# Side-chain swaps in a minibinder against streptothricin hydrolase

Target, streptothricin hydrolase: MKNAAVLIVDMQSALVKEHPNREGELIETIRSVAAAARGNGVELIYVRHCGRSGGMLERGAQGWEIHEAVAPQPGEKIFDKRFNSAFRETGLREYLEGKGIKTIVLMGMQTEYCIDATCKVAFEYGYGVVIPAGGSSTYDNALFAADKLQLFYESFIWGSRFAKVIPADEVAWMLSE

Starting binder: MSELDRLLRRLSKQLRRAAEGDDDAAEYGLGPGTPEALAILVEETRAEARREGREDDFEAARQ

In silico complex, binder last:
Amino acid sequence: MKNAAVLIVDMQSALVKEHPNREGELIETIRSVAAAARGNGVELIYVRHCGRSGGMLERGAQGWEIHEAVAPQPGEKIFDKRFNSAFRETGLREYLEGKGIKTIVLMGMQTEYCIDATCKVAFEYGYGVVIPAGGSSTYDNALFAADKLQLFYESFIWGSRFAKVIPADEVAWMLSE
Amino acid sequence: MSELDRLLRRLSKQLRRAAEGDDDAAEYGLGPGTPEALAILVEETRAEARREGREDDFEAARQ
């Protein structure tokens, strides 16, 4: 699928070390879709959040770096962001338009924050959005368990409204066409 | 793992984060949120512990 790109958001060491829900499944889903994208000439793009000075995602800190389990290969594009949406003040939209991209496969963290914001902004800009089931994750908060948040966003917020939410192996098949 | 076991784990973690005042936890959605959100978790956990006769486990998680 030549007019698609895979976007991997905020898979940074400090966030992975906090053990998002089903961390192993998240990593395996990202690695599987990334392998399919690379094998079929679909571009893989990383987005990295730059947090407050002195915090765990401070630009240049070890925790800010992309986690080695899903690290970019040489030459793969990385955008740094300061807001929840991967589009805000990053140049991502201009990059995608210059490459004729129409569809974004979206994965990473956190389900209810940067992934949701990026999904909705991409939708409003007219991109097709595909989110592999289990391709995002988050943490428990005081009100909700993380697995409930993931299911709520996949089933009630994104699917059929903002994105296609489909199994990772179906996404891999889509990328091979 | 039972519903109460999940609640106890979540309560213990969120109370620790509240006590530590972790700015990163607050910024990245790892913390308890508002005092009202934490209070709901406390009361939900207390109620479930009472239903199962496990109030000692609830008090232990509150340490």

All structures and binding outcomes here come from computation, and none has been measured.

## 1. Positions 27 and 29

The first variant swaps E to Q at position 27 and G to I at position 29. Binder E27 forms a salt bridge with target R52, while the loop residue G29 grazes target Y113.

Were the binder to take on both swaps, the predicted result would be weaker binding. No reliable pose emerges; the lost charge or a crowded loop could be responsible. The starting design remains the current lead.

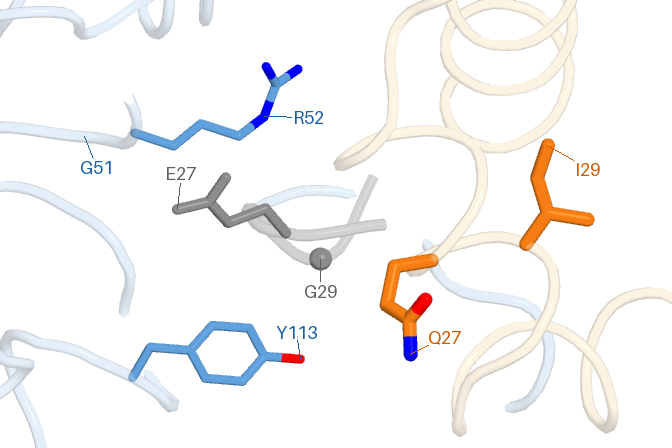
E to Q at position 27 and G to I at position 29 are overlaid on the earlier pose, with old side chains gray, new ones orange, and target G51, R52 and Y113 blue. In every panel, a dashed line is a polar contact in that particular model; some don't hold up in repeat predictions, and the text doesn't count them.

## 2. Positions 24 and 27

This variant swaps D to F at position 24 and E to H at position 27. Both acids, on the binder's second helix, pair with target R52. D24 also rests against target G55 and M56 and hydrogen-bonds to the M56 backbone.

Against the target, the variant is a worse predicted binder than the current lead. Its placement is uncertain, but removing both acids plausibly leaves target R52 short of partners.

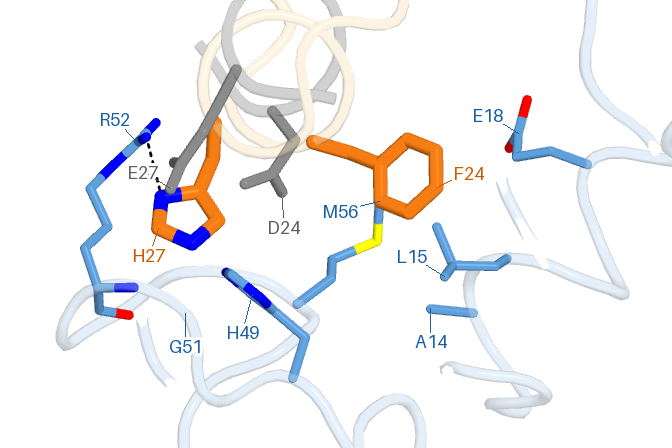
D to F at position 24 and E to H at position 27 appear near target H49, R52 and M56.

## 3. Positions 29 and 30

The swaps are G to W at position 29 and L to N at position 30. Binder G29 lies just within reach of target Y113, and L30 packs against target E18 and Y139.

After these swaps, the computed affinity is lower. The new contacts cannot be assigned. Tryptophan may restrict a loop that needs glycine's flexibility, or polar asparagine may fail to replace leucine's packing.

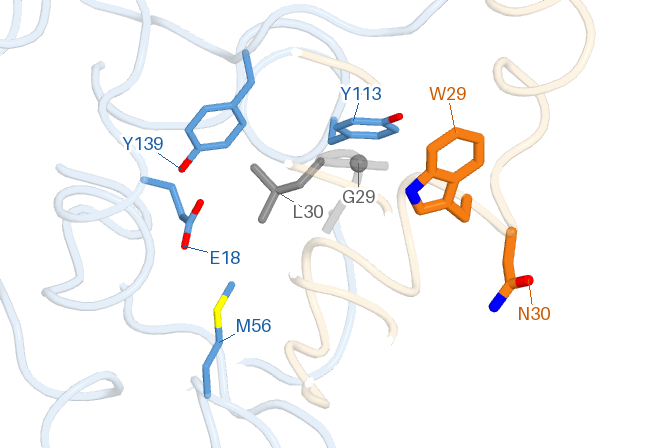
G to W at position 29 and L to N at position 30 are overlaid on the earlier pose beside target E18, Y113 and Y139.

## 4. Positions 37 and 38

The binder's third helix takes A to E at position 37 and L to F at position 38. A37 sits against target L143, and L38 only brushes target A142.

This variant is predicted to bind less tightly than the current lead. It has no dependable pose. A charge beside a nonpolar patch is a likely cost, though the larger ring may contribute.

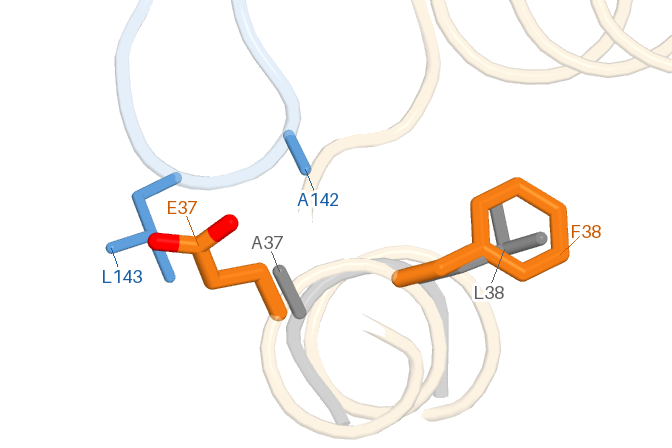
A to E at position 37 and L to F at position 38 are shown with target A142 and L143.

## 5. Position 27

A single swap, E to D at position 27, shortens a binder acid that pairs with target R52.

Following the swap, the modelled complex is about equally stable, and the current lead is kept. D27 retains the salt bridge, which suggests that either length of acid serves here.

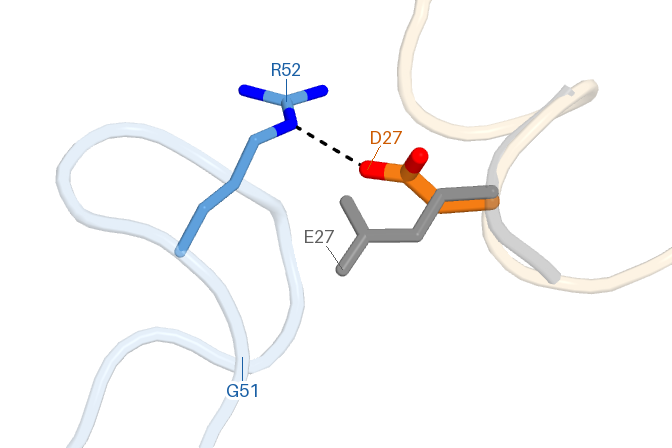
E to D at position 27 is shown beside target G51 and R52.

## 6. Position 32

This variant swaps P to Y at position 32, a binder loop site in marginal contact with target A142.

Were the binder to adopt it, binding would be expected to weaken. The complex cannot be modelled with confidence, and so slight an original contact does not explain the loss. Proline may help shape the loop.

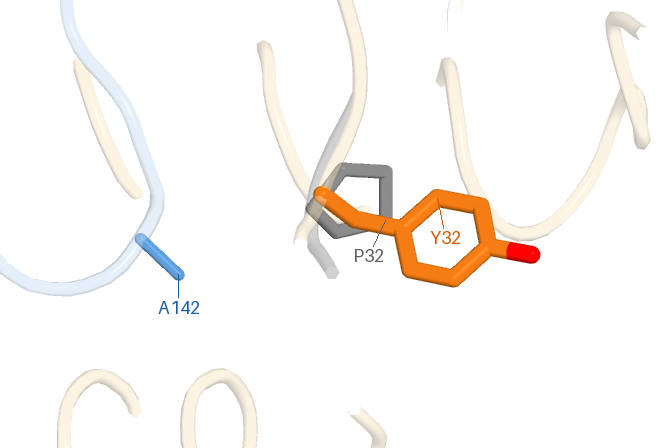
P to Y at position 32 appears with target A142.

## 7. Positions 28 and 37

The swaps are Y to H at position 28 and A to I at position 37. Binder Y28 nestles against target H49, M56 and L57, and its backbone hydrogen-bonds to target Q110. Binder A37 contacts target L143.

The variant is computed to be a poorer binder than the current lead. No trustworthy pose results. Histidine offers less nonpolar surface, and branched isoleucine may not fit where alanine does.

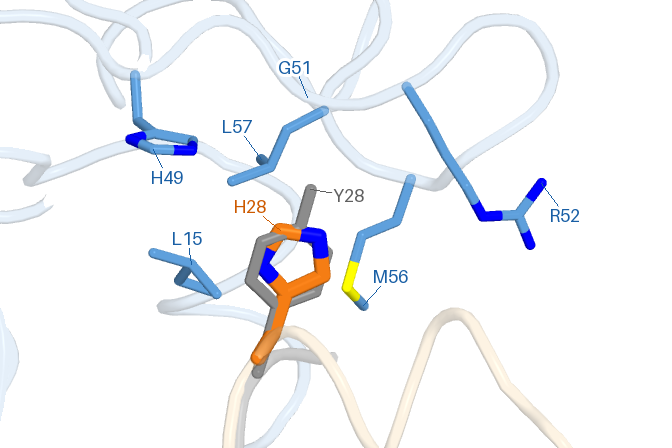
Y to H at position 28 is shown among target L15, H49, M56 and L57.

## 8. Positions 28 and 37

The same sites take Y to F at position 28 and A to L at position 37, altering the ring against target H49, M56 and L57 and the methyl against target L143.

After both swaps, predicted affinity is lower. The binding geometry is again unresolved. Phenylalanine keeps the ring, so either the missing hydroxyl or the added bulk at position 37 may matter.

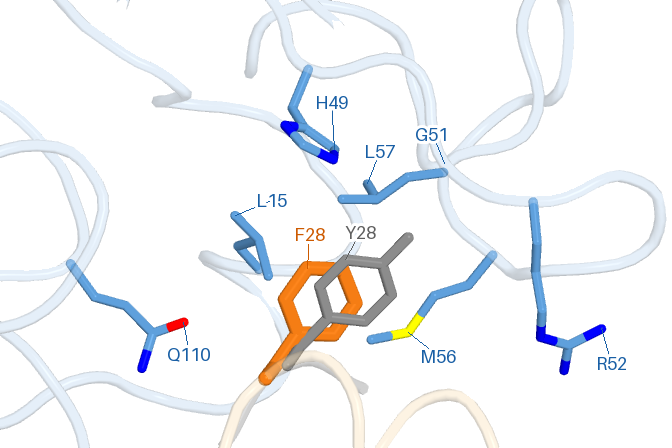
Y to F at position 28 is shown among target H49, M56, L57 and Q110.

## 9. Positions 14 and 25

This variant swaps Q to L at position 14 and A to D at position 25. Q14, on the binder's first helix, skims target D140 and N141, while binder A25 makes no lasting target contact.

The variant is predicted to bind more tightly and becomes the current lead. L14 packs against target N141 and A142, and D25 stays out of steady contact. The added nonpolar packing is a plausible cause, although neither swap is tested alone.

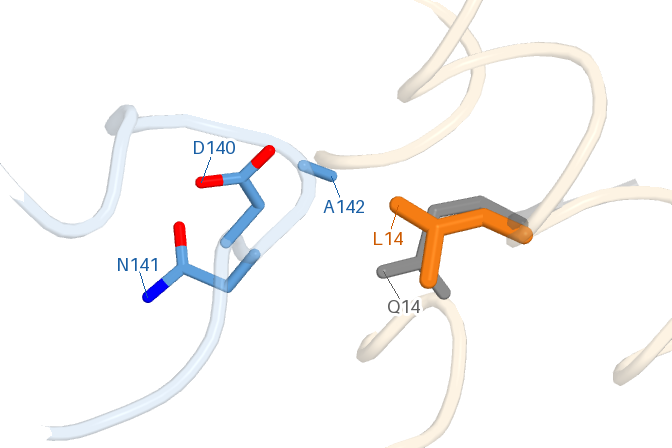
Q to L at position 14 appears beside target D140, N141 and A142.

## 10. Positions 6 and 41

The swaps are R to M at position 6 and L to I at position 41. Binder R6 forms a salt bridge with target D147, and L41 leans on target A142.

Following these swaps, the modelled complex is far less stable than that of the current lead. No pose is reliable enough to interpret. Methionine cannot form the salt bridge, and isoleucine's different branching may spoil the packing.

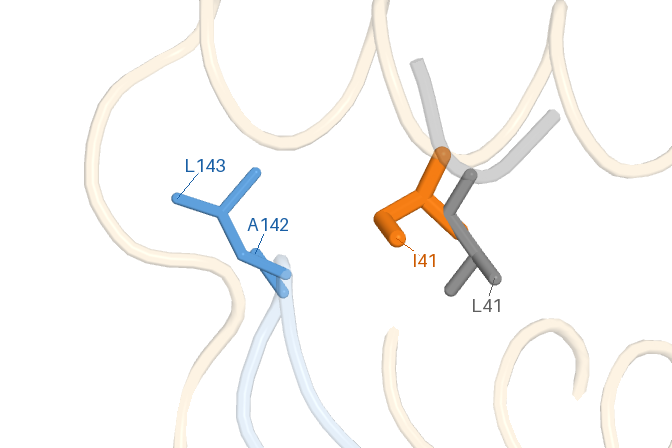
L to I at position 41 is shown with target A142 and L143.

## 11. Positions 10 and 21

This variant swaps R to V at position 10 and G to P at position 21. Binder R10 lies against target D140 and hydrogen-bonds to the backbone of target N141 and A142. G21, in a binder loop, has no persistent target contact.

Were the binder to take on both, the predicted result would be a large improvement, so this variant becomes the current lead. V10 still packs on target D140, without the hydrogen bonds, and P21 makes no steady contact. Binder D22 gains a salt bridge with target R52, while binder L14 loses its contact with target N141. Proline may stiffen the loop and orient D22, but valine could share the credit.

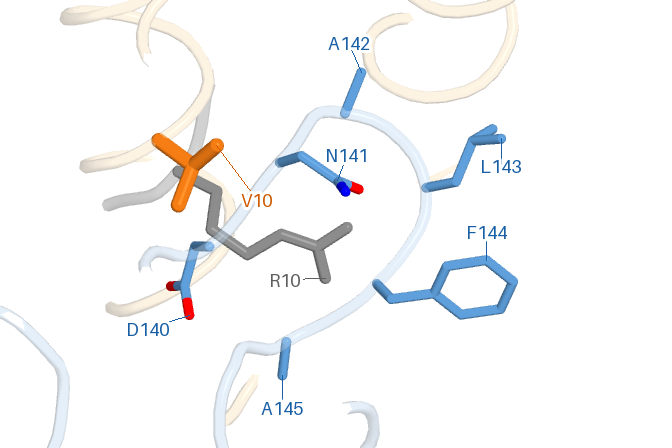
R to V at position 10 appears alongside target D140 through A145.

## 12. Positions 24 and 41

The swaps are D to T at position 24 and L to G at position 41. Binder D24 engages target R52, G55 and M56, and L41 covers target A142.

Against the target, the variant is a far worse predicted binder than the current lead. T24 and G41 make only glancing contacts. Binder D22 and D23 lose their hold on target R52, and binder Y28 leaves target M56. New contacts elsewhere, including a hydrogen bond from Y28 to target D10, apparently cannot compensate for weakening both patches.

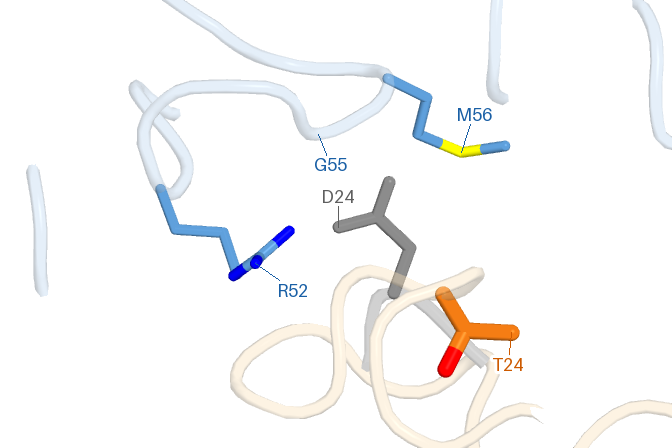
D to T at position 24 is shown with target R52, G55 and M56.

## 13. Position 23

A single swap, D to E at position 23, lengthens a binder acid that rests against target R52.

After the swap, computed affinity is higher, and the variant becomes the current lead. E23 keeps the packing and adds a salt bridge with R52. The extra methylene probably brings the carboxylate within reach of the arginine's charge.

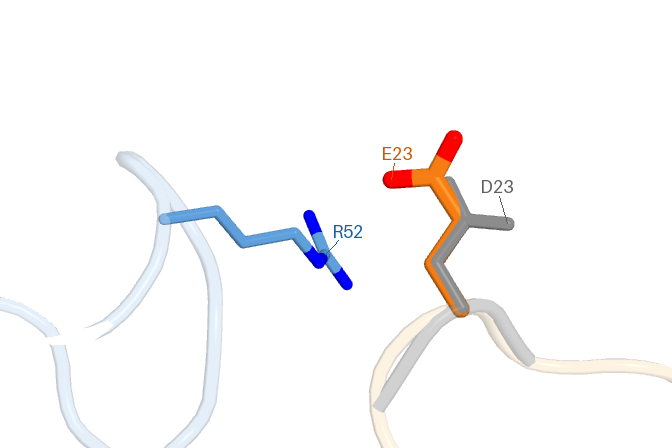
D to E at position 23 appears beside target R52.

## 14. Positions 40 and 41

This variant swaps I to Y at position 40 and L to A at position 41. Binder I40 contacts target L143, and L41 contacts target A142.

The variant is predicted to bind far less tightly than the current lead. Y40 reaches both target residues, but A41 scarcely meets A142. The binder shifts, making some new contacts, while its D24 loses target R52 and G55. Redistributing bulk on the third helix seems to disturb the second helix's fit.

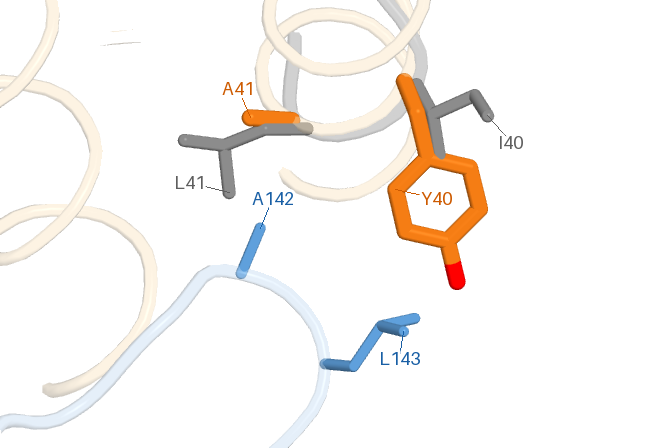
I to Y at position 40 and L to A at position 41 appear near target A142 and L143, with the old binder laid onto the new pose.

## 15. Positions 10 and 40

The swaps are V to R at position 10 and I to E at position 40. Binder V10 touches target D140, and I40 touches target L143.

Following these swaps, the modelled complex is much less stable. R10 regains its hydrogen bonds to the target backbone and reaches target F144, and E40 still meets L143. However, binder R6 and R9 lose their salt bridges with target D140. The long arginine may displace these neighbours, and glutamate probably suits a leucine surface poorly.

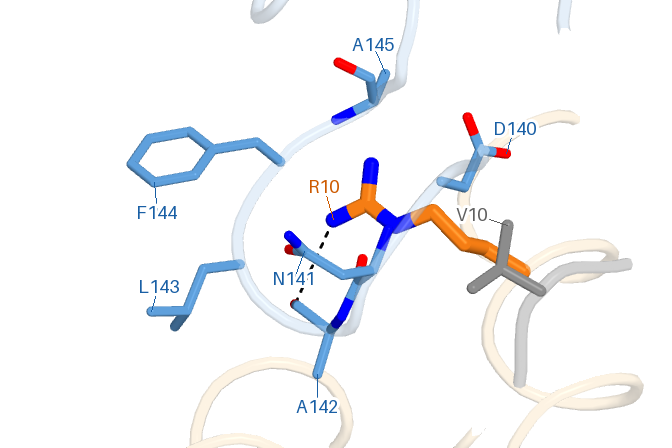
V to R at position 10 appears alongside target D140 through A145.

## 16. Positions 9 and 23

This variant swaps R to W at position 9 and E to Q at position 23. Binder R9 forms a salt bridge with target D140, as E23 does with target R52.

Were the binder to accept both, a large loss of binding would be expected. W9 has no steady target contact, and Q23 touches R52 without pairing charges. The missing salt bridges are the likely cause, in unknown proportions.

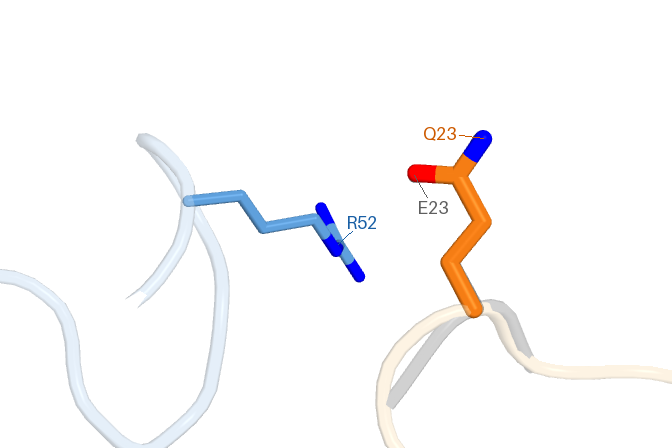
E to Q at position 23 is shown beside target R52.

## 17. Position 37

The swap is A to T at position 37, where the binder's alanine sits against target L143.

The variant is computed to be about as good a binder as the current lead and is not carried forward. T37 keeps the contact, suggesting that there is room for a modestly larger, uncharged side chain.

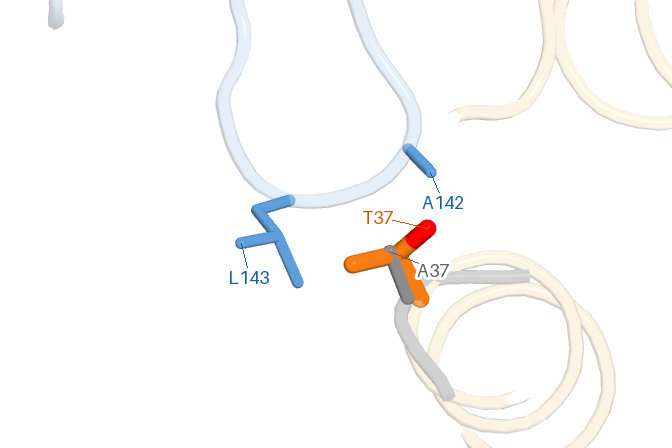
A to T at position 37 appears with target A142 and L143.

## 18. Positions 24 and 27

The swaps are D to T at position 24 and E to N at position 27. Binder D24 pairs with target R52 and contacts target G55 and M56, whereas E27 now only grazes target H49.

After these swaps, predicted affinity is far lower. No convincing pose is found. Losing D24 is the likelier cause given its contacts, though that swap is never isolated.

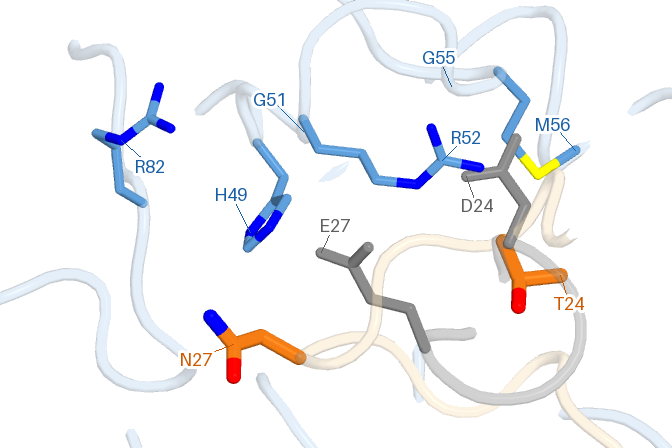
D to T at position 24 and E to N at position 27 appear near target H49, R52, G55 and M56.

## The best design and what the predictions favor

Variant 13 is the best overall, with a confidently modelled interface and far better predicted binding than the start. It carries R to V at position 10, Q to L at position 14, G to P at position 21, D to E at position 23 and A to D at position 25.

Final binder: MSELDRLLRVLSKLLRRAAEPDEDDAEYGLGPGTPEALAILVEETRAEARREGREDDFEAARQ

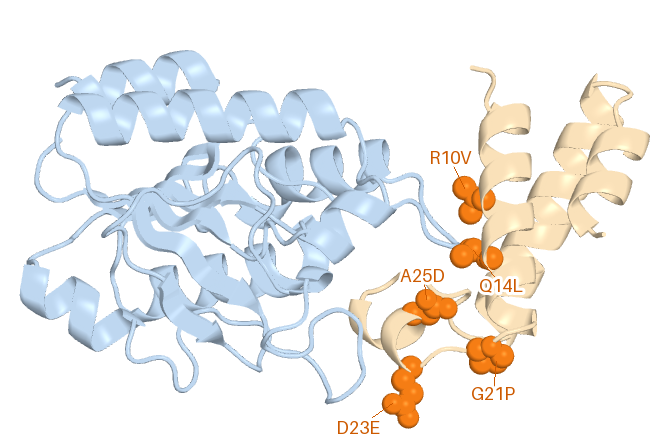
The final complex shows the target in pale blue and the binder in pale orange, with side chains that differ from the start as orange spheres.

The predictions favor acids around target R52, supplied by binder D22, E23 and D24; glutamate at position 23 is the only gain traced to a single swap. Target acids in turn take arginines, with binder R6 and R9 at D140 and binder R17 at E18.

Binder Y28 packs against target L15, H49, M56 and L57, and binder L30 against target E18 and Y139. Nonpolar binder L14, A37, I40 and L41 cover target A142 and L143. Compact V10 and loop residue P21 are favored as a pair.

Mostly on the evidence of paired swaps, the predictions argue against removing the binder's salt-bridging charges, replacing Y28 or the loop residues G29, L30 and P32, and shrinking or reshaping L41. They also disfavor acids or much larger side chains at binder positions 37 and 40.